# Fitting a nanobody to the helical face of a DUF1801 protein

A helical surface rich in glutamine, glutamate and threonine poses an awkward chemical problem. Its side chains have polar tips that are comfortable in water, but they also have carbon stems that a binder can cover. Mixed among them here are a tyrosine, a leucine and small alanines. Where should a binder offer a hydrogen bond, and where a nonpolar surface?

The target is a DUF1801 domain-containing protein from Litorilituus sediminis, and the binder is a nanobody. All structures and outcomes here are computed, with a prediction rather than an assay deciding each comparison.

Target sequence: MDSKVQEVINLYPKEIAQRLYQVRTLIYATAQEHNIGAITETLKWGEPSYISPVGSTIRLGWKKQTPDNYYVYFHCKTSIIETIKEVYGEKFSYQGNRALVFNINQTLNNATLAHCLSLSLKYKK

Starting nanobody: QVQLQESGGGLVQAGGSLRLSCAASGSISSFLFPTWYRQAPGKQREWVATMYNDGIINYASSVEGRFTLSRDNAKNTVYLQMNSLKPEDTAVYYCNLGTLYAEYWGQGTQVTVSS

Here is the predicted structure of the unmutated complex.
């Protein structure tokens, strides 16, 4: 794990950090499942970022103003959020066309999130 | 299908210790983030501890320093060592194991800490 990314996540509330580590684990597992290649972990704008060698970058986030929420961001110029809305609708919560919004009081569905992550990790162009 | 069996709960006086076990019927090397939760009567389920594939272990603030999460891949078992128990730790403890495709829950084991 990148030490600067770990430092950032560990500054968040402990249950948020746990959920972001869970999403991080799903990113790597999804990449392995789809033979994506090596994911690069770094910070972009102070946020954990996961760069696919063949797809689009995934970012993870937390906002102090919504302390029980955590966020999975996709690149705004992609159609990924639009596709997720079409497939899953209200099974996810959204922030515009850029983020999935999760709450720590809600159960995380590994399979549906992994599918959404794969759309970004495999997003050509 | 994976089946989970928690054990090791019981009645213990404050300050005591218990070790919970979660035995899985399948290989646990395929599980991404073994987790313990607990639920007291009338309360929401509370996260306790999680272990990740890369060896990072996170604990809730309420248990950090007192509880230790570990695993034994040869026995397909995840453990929660609970030391310095308090009445506030009284709950049903649940083991949760997840894969890329599914998550599995045990039936729970009761822990009761008397003052």
């Amino acid at each position: 794990m990148d030490s600067k990314v770990q430092e950032v996540i560990n500054l968040y509330p402990k249950e948020i950090a746990q959920r972001l580590y869970q999403v991080r684990t799903l990113i790597y597992a999804t990449a392995q499942e789809h033979n994506i290649g090596a994911i690069t972990e770094t910070l972009k704008w102070g946020e954990p970022s996961y760069i696919s060698p063949v797809g689009s970058t995934i970012r993870l986030g937390w906002k102090k103003q919504t302390p029980d929420n955590y966020y999975v961001y996709f690149h705004c110029k992609t159609s990924i959020i639009e596709t997720i809305k079409e497939v899953y609708g209200e099974k996810f919560s959204y922030q515009g066309n850029r983020a999935l919004v999760f709450n720590i009081n809600q159960t995380l569905n590994n399979a549906t999130l992994a599918h959404c992550l794969s759309l970004s990790l495999k997003y050509k162009k | 299908q994976v089946q989970l069996q928690e054990s090791g709960g019981g009645l213990v006086q404050a300050g005591g210790s218990l070790r919970l076990s979660c035995a899985a019927s399948g290989s646990i090397s395929s599980f991404l983030f073994p987790t313990w939760y607990r639920q007291a009567p009338g309360k929401q389920r509370e996260w306790v501890a999680t272990m990740y594939n890369d060896g990072i272990i996170n604990y809730a603030s309420s248990v950090e320093g007192r509880f230790t999460l570990s695993r034994d891949n040869a026995k397909n078992t995840v453990y929660l060592q609970m030391n310095s128990l308090k009445p506030e730790d009284t709950a049903v403890y649940y083991c949760n194991l997840g894969t890329l495709y599914a998550e599995y829950w045990g039936q729970g084991t009761q822990v009761t800490v008397s003052s």

Residues are numbered sequentially along each chain, not by an antibody scheme. In the starting model, the binder's CDR2 loop lies against target Q18, Y21, Q22 and R24. CDR1 covers the stretch around target T25, CDR3 reaches target E33 and N110, and the framework meets target K14 and E15. Each round makes replacements in the current lead, the best nanobody so far, and is judged against it.

1. The first round is Y52D/E103M. In CDR2, Y52 lies against target Q18, Y21 and Q22 and hydrogen bonds to the Q18 backbone, while E103 in CDR3 only grazes target T107, L108 and N110. Predicted binding after the pair is far worse than that of the current lead. The variant has no reliable placement on the target. Trading a central ring for a short, charged side chain is the likelier cause, though the replacements are not tested separately.

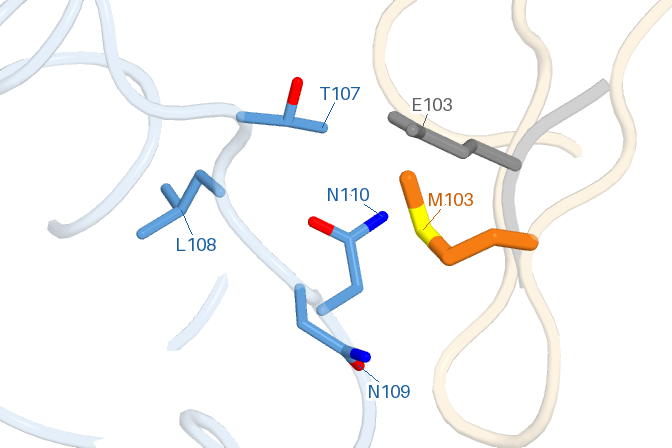
E103M near target T107, L108 and N110, with the old side chain in gray, the new one in orange and target residues in blue. Throughout, dashed lines are the polar contacts of just the one model drawn; only those that persist from model to model count as bonds in the text.

2. I56L alters a CDR2 residue that touches target M1 and Y21. With this replacement, the binder's predicted affinity climbs, and the variant becomes the current lead. L56 keeps Y21 but leaves M1, and binder Y52 no longer rests against target Q18. These contacts do not explain the gain, although leucine's different branching may fit the tyrosine ring better.

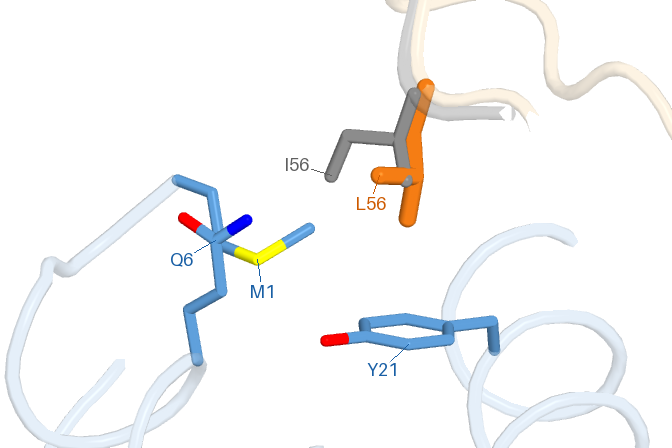
I56L beside target M1, Q6 and Y21.

3. Consider Y52F/N58V/Y101F. Y52 hydrogen bonds to the target Q18 backbone, N58 touches target Y21, and Y101 in CDR3 hydrogen bonds to target E33. Predicted affinity is raised by a large margin, and all three replacements carry forward. F52 stays against target Y21 and Q22, V58 covers Q18 and Y21, and F101 rests on E33. Each replacement removes a polar group, so covering this surface may be worth more than the lost hydrogen bonds, but none can take the credit alone.

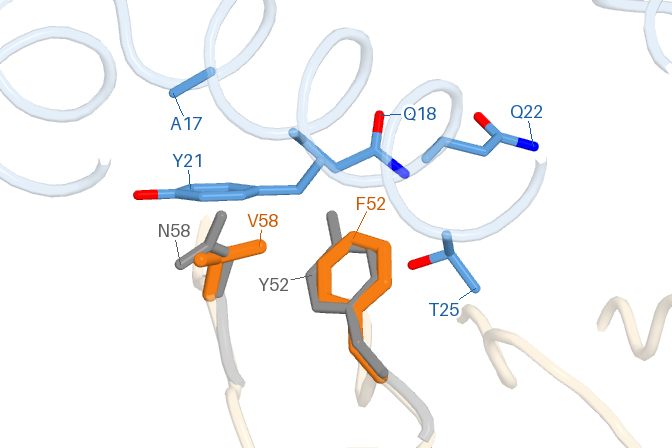
Y52F and N58V with target Q18, Y21 and Q22.

4. L32A/L56K/L100Y changes a leucine in each loop. L32 touches target T25 and A29, L56 touches Y21, and L100 touches A29 and E33. The variant is predicted to bind far worse than the current lead. A32 loses steady contact, K56 reaches target Q6 as well as Y21, and Y100 spreads over T30 and A114 and hydrogen bonds to target H34. The additions apparently cannot offset a shortened side chain at 32, a new charge at 56 or extra bulk at 100.

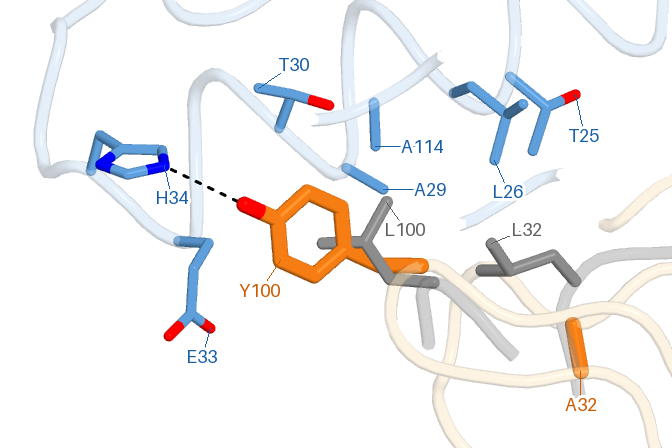
L100Y and L32A along target T25, A29, E33 and H34.

5. F33L replaces a CDR1 ring that spans target Q22, T25, L26 and N110. Here the modelled affinity slips. L33 reaches only Q22 and T25, and binder T99 loses its backbone hydrogen bond to target N110. In this version of the loop, leucine seems not to bridge the two target segments as the ring does.

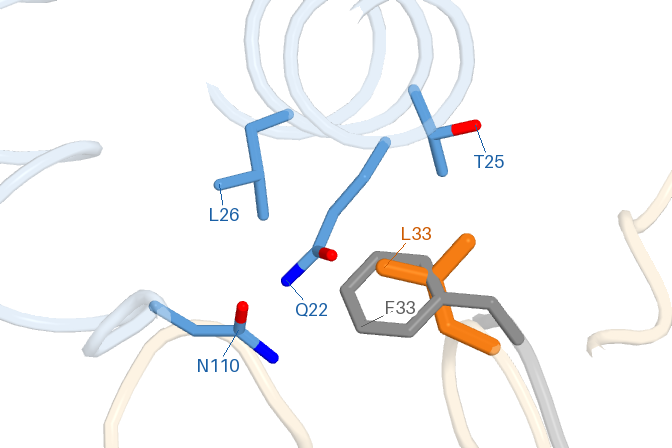
F33L among target Q22, T25, L26 and N110.

6. Now take F33L/P34M. F33 has the same contacts as before, and its neighbor P34 has no steady contact with the target. Predicted affinity is raised, and this pair enters the current lead. L33 touches only target Q22, M34 makes no lasting contact, and binder L56 regains target M1. Since F33L alone is unfavorable, P34M makes the difference. Its effect is presumably indirect, perhaps because removing proline lets the loop's backbone settle differently.

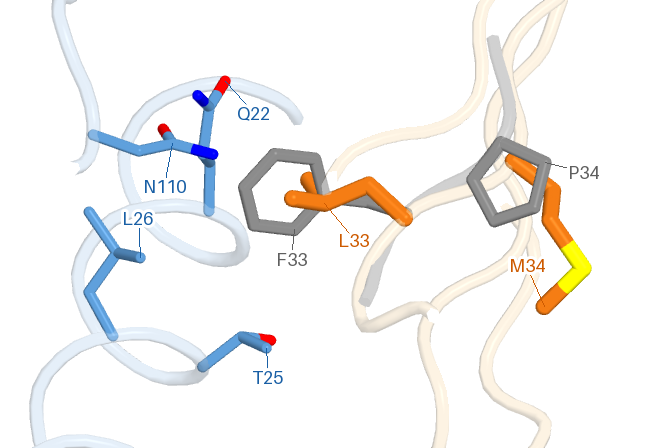
F33L and P34M near target Q22, T25, L26 and N110.

7. In L33I/T50N/F52W, the outgoing L33 touches target Q22, T50 in CDR2 hydrogen bonds to Q18, and F52 lies across Q18, Y21 and Q22. Computed binding is far worse than that of the current lead. I33 and N50 keep their predecessors' contacts, W52 adds target T25, and binder L56 loses M1. The contacts offer little explanation, though the larger tryptophan may crowd the center of the interface.

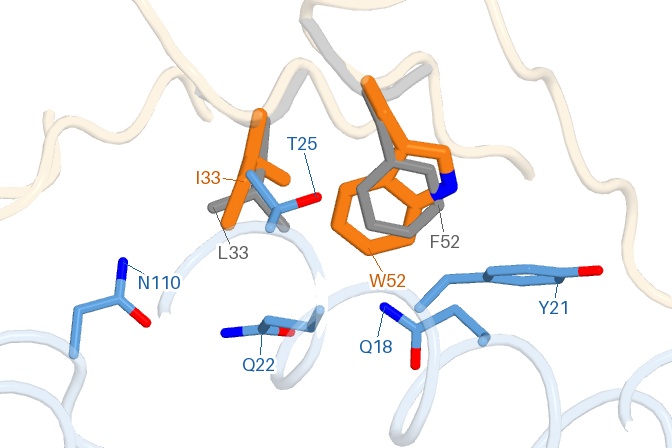
F52W and L33I with target Q18, Y21, Q22 and T25.

8. L32T/L56I replaces the leucines over target T25 and A29 and over target M1 and Y21. Where both are made, predicted affinity drops. T32 only brushes T25, I56 keeps the same partners, and binder L100 shifts from target A29 and E33 toward T25 and L26. Both could contribute, since threonine offers less nonpolar surface and L56I undoes the gain of round 2.

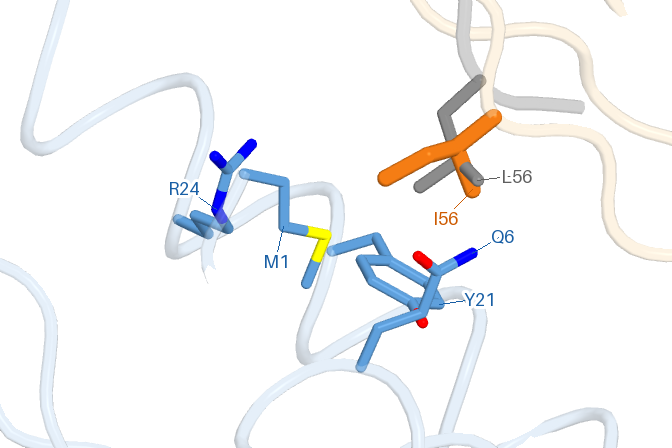
L56I beside target M1, Y21 and R24.

9. Consider D54W/L100H. D54 in CDR2 forms a salt bridge with target R24, while L100 touches target A29, E33 and A114 and shares a backbone hydrogen bond with A111. Predicted affinity is lowered sharply, and no dependable bound arrangement emerges. Losing the charge pair could be responsible, as could placing a polar ring against the alanines.

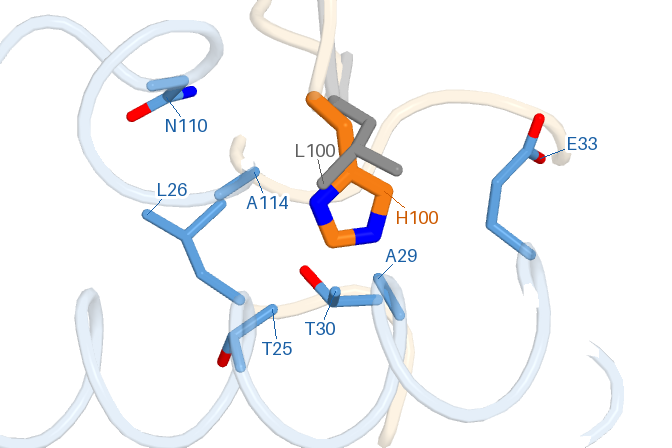
L100H, laid onto the earlier design's pose, with target A29, E33 and A114.

10. L56F/L100A/F101L changes the residues over target M1 and Y21, over A29, E33 and A114, and against E33, respectively. Binding is predicted to be worse than that of the current lead. F56 adds target Q6, but A100 keeps only the backbone bond to A111, and L101 just skims A111. The thinner contact made by CDR3 is a plausible cause.

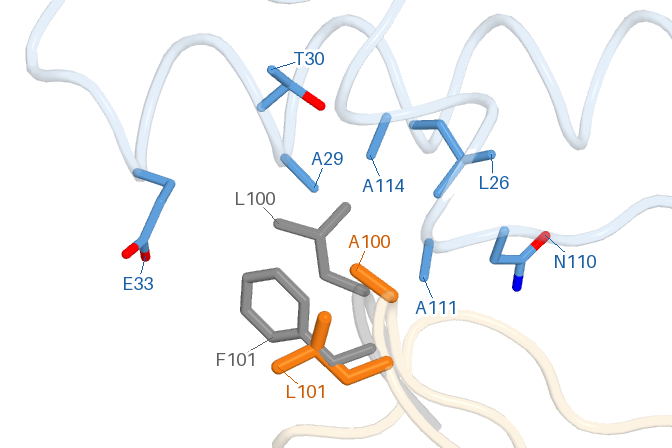
L100A and F101L near target A29, E33, A111 and A114.

11. Next is L32Y/F52M, with L32 on target T25 and A29 and F52 on target Q18, Y21 and Q22. Modelled affinity falls steeply. Y32 keeps both partners, M52 loses Q18, and binder T99 loses its bond to target N110. A flexible methionine may substitute poorly for a flat ring, or tyrosine may be too bulky at 32.

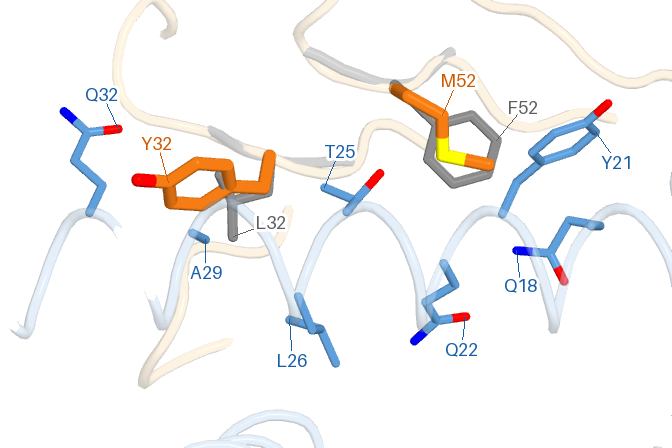
F52M and L32Y along target Q18, Y21, Q22, T25 and A29.

12. Take T50S/F52K, which changes T50, hydrogen bonded to target Q18, and F52, lying against Q18, Y21 and Q22. Predicted affinity is greatly lowered, and the model cannot place the binder with confidence. Serine keeps a hydroxyl, so suspicion falls mainly on lysine. As in round 1, a charge at 52 may be costly to bury.

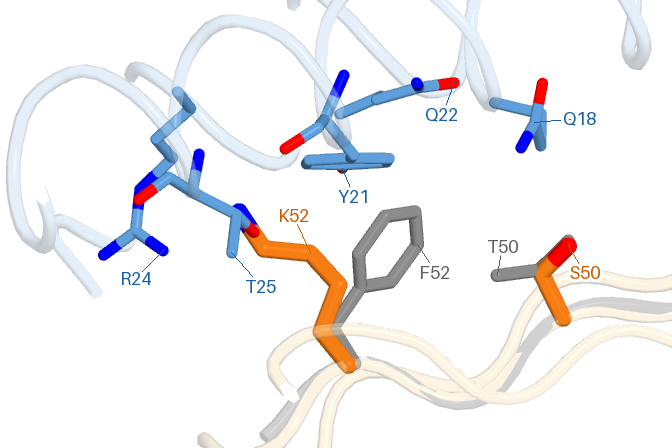
F52K and T50S, laid onto the earlier design's pose, with target Q18, Y21 and Q22.

13. L33Y changes a leucine whose only partner is target Q22. Predicted binding is on par with that of the current lead, which stays. Y33 hydrogen bonds to target Q22 and N110, while binder F52 loses Q18 and L56 loses M1. The new bonds may merely replace ones those amides already make with water.

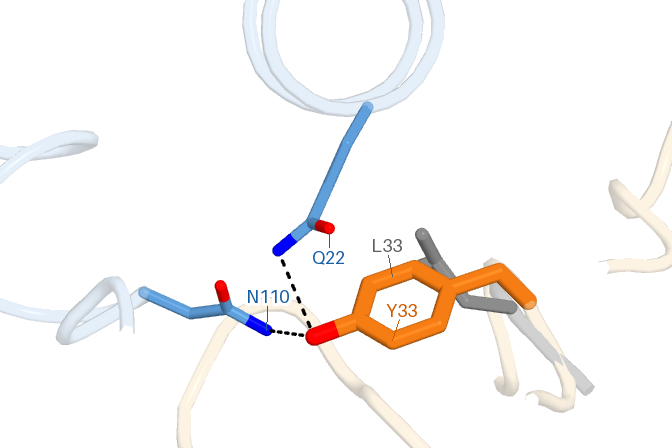
L33Y with target Q22 and N110.

14. L33I/Y59A alters the contact with target Q22 and a CDR2 tyrosine that only grazes target K14. The binder's expected affinity is preserved, and the lead is unchanged. I33 still touches Q22, and A59 remains marginal. The ring at 59 seems dispensable, and the tolerance of isoleucine points toward T50N or F52W as the trouble in round 7.

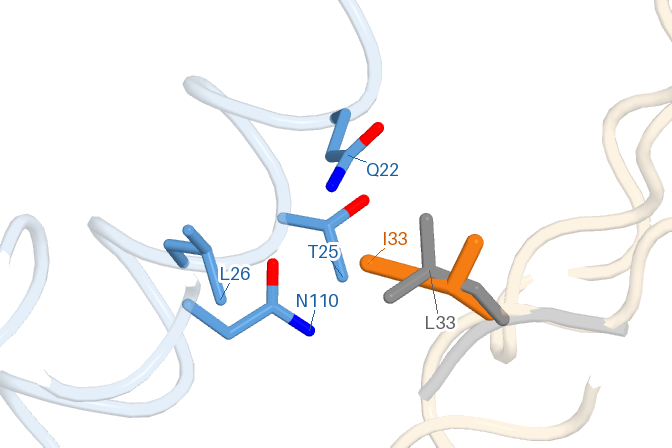
L33I near target Q22, T25, L26 and N110.

15. Consider L32D, at the leucine covering target T25 and A29. Predicted affinity is lowered by a large margin. D32 scarcely reaches either residue, and binder L100 loses target A114. This lone replacement shows that position 32 matters. A carboxylate probably suits these methyl-bearing residues poorly, and the earlier variants with alanine, threonine or tyrosine here are consistent with a preference for leucine.

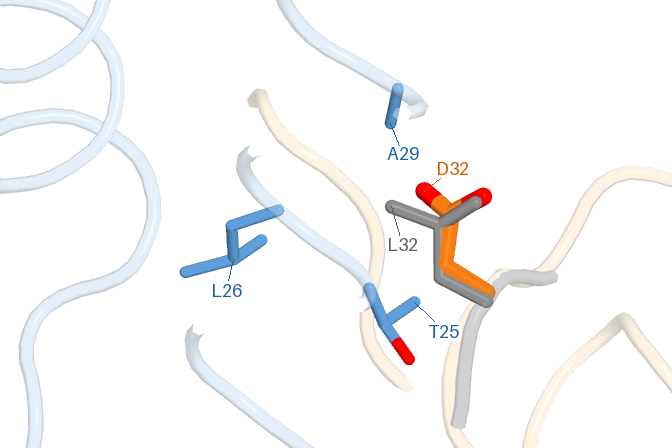
L32D facing target T25, L26 and A29.

16. L33F/F52Y restores two starting residues, where L33 now touches target Q22 and F52 touches Q18, Y21 and Q22. Computed binding is about level with that of the current lead, so neither is kept. F33 regains target T25 and L26, and Y52 regains its hydrogen bond to the Q18 backbone. Unless the effects cancel, either ring serves at 52, which suggests that the gain in round 3 owes more to N58V or Y101F.

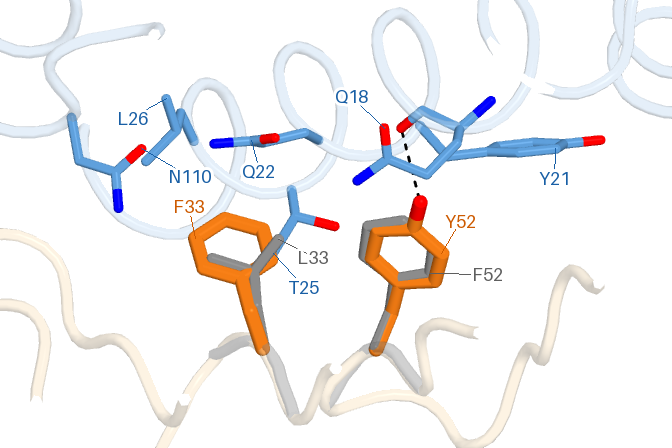
F52Y and L33F with target Q18, Y21, Q22, T25 and L26.

17. N53I changes a CDR2 residue in glancing contact with target T25. Predicted affinity holds steady, and the lead stays. I53 is just as peripheral, and binder L56 loses target M1. Extra nonpolar surface presumably earns little where it is not buried.

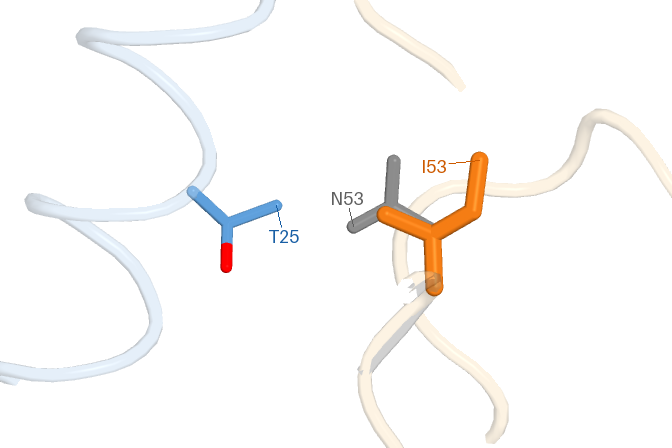
N53I near target T25.

18. Take L33Y/L56Y, with L33 against target Q22 and L56 against target M1 and Y21. Predicted affinity is neither raised nor lowered, and the pair is not kept. Y33 again bonds to target Q22 and N110, Y56 touches only Y21, and binder D54 gains a hydrogen bond to Y21. Since L33Y alone is neutral, position 56 appears to accept a tyrosine, and the M1 contact looks optional.

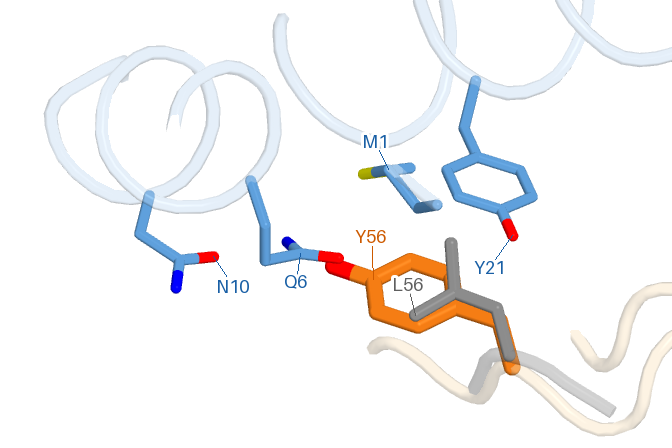
L56Y beside target M1, Q6 and Y21.

19. L100A shortens the side chain that lies against target A29, E33 and A114. Predicted binding is worse than that of the current lead. A100 retains the backbone hydrogen bond to target A111 but loses the side-chain contacts. Leucine's nonpolar bulk therefore seems to matter, and its removal could account for much of the loss in round 10.

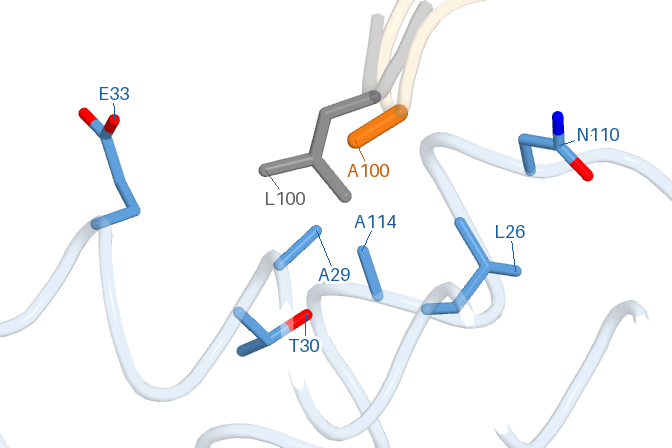
L100A with target A29, E33 and A114.

The best design overall is the lead from round 6, which differs from the start by F33L/P34M/Y52F/I56L/N58V/Y101F. Its interface is modelled with confidence, and it is predicted to bind far better than the starting nanobody.

Final nanobody: QVQLQESGGGLVQAGGSLRLSCAASGSISSFLLMTWYRQAPGKQREWVATMFNDGLIVYASSVEGRFTLSRDNAKNTVYLQMNSLKPEDTAVYYCNLGTLFAEYWGQGTQVTVSS

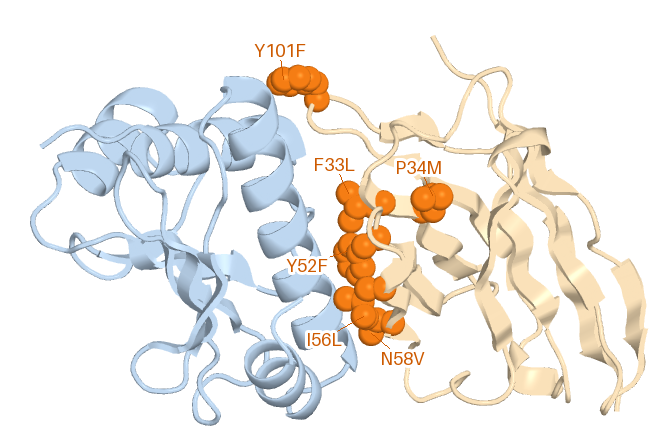
The whole final complex, with the target in pale blue, the binder in pale orange and side chains that differ from the start as orange spheres.

For this target, the predictions favor well-fitted, largely nonpolar side chains along the helical face. The clearest cases are binder L32, over target T25 and A29, and binder L100, over target A29, E33 and A114. Between them in importance to the loops' layout is position 52, where phenylalanine or tyrosine lies against target Y21 and Q22. Leucine is preferred to isoleucine at 56, with tyrosine also tolerated. V58 and F101 are supported as part of a combined change, and methionine beats proline at 34 when leucine precedes it.

The final model also retains polar anchors: binder T50 with target Q18, D54 with R24, and E64 with K14, along with backbone bonds from binder T99 and L100 to target N110 and A111. Framework W47 covers target K14, E15 and Q18. None of these is tested in isolation, so keeping them is the cautious choice.

With M34 in place, position 33 accepts several aliphatic or aromatic side chains, and positions 53 and 59 appear to have room for change. The predictions argue against a negative charge at 32 or a shortened side chain at 100. On the evidence of combined replacements, they also disfavor charged, flexible or oversized residues at 52. Added hydrogen bonds to this surface bring no predicted gain in the variants tried.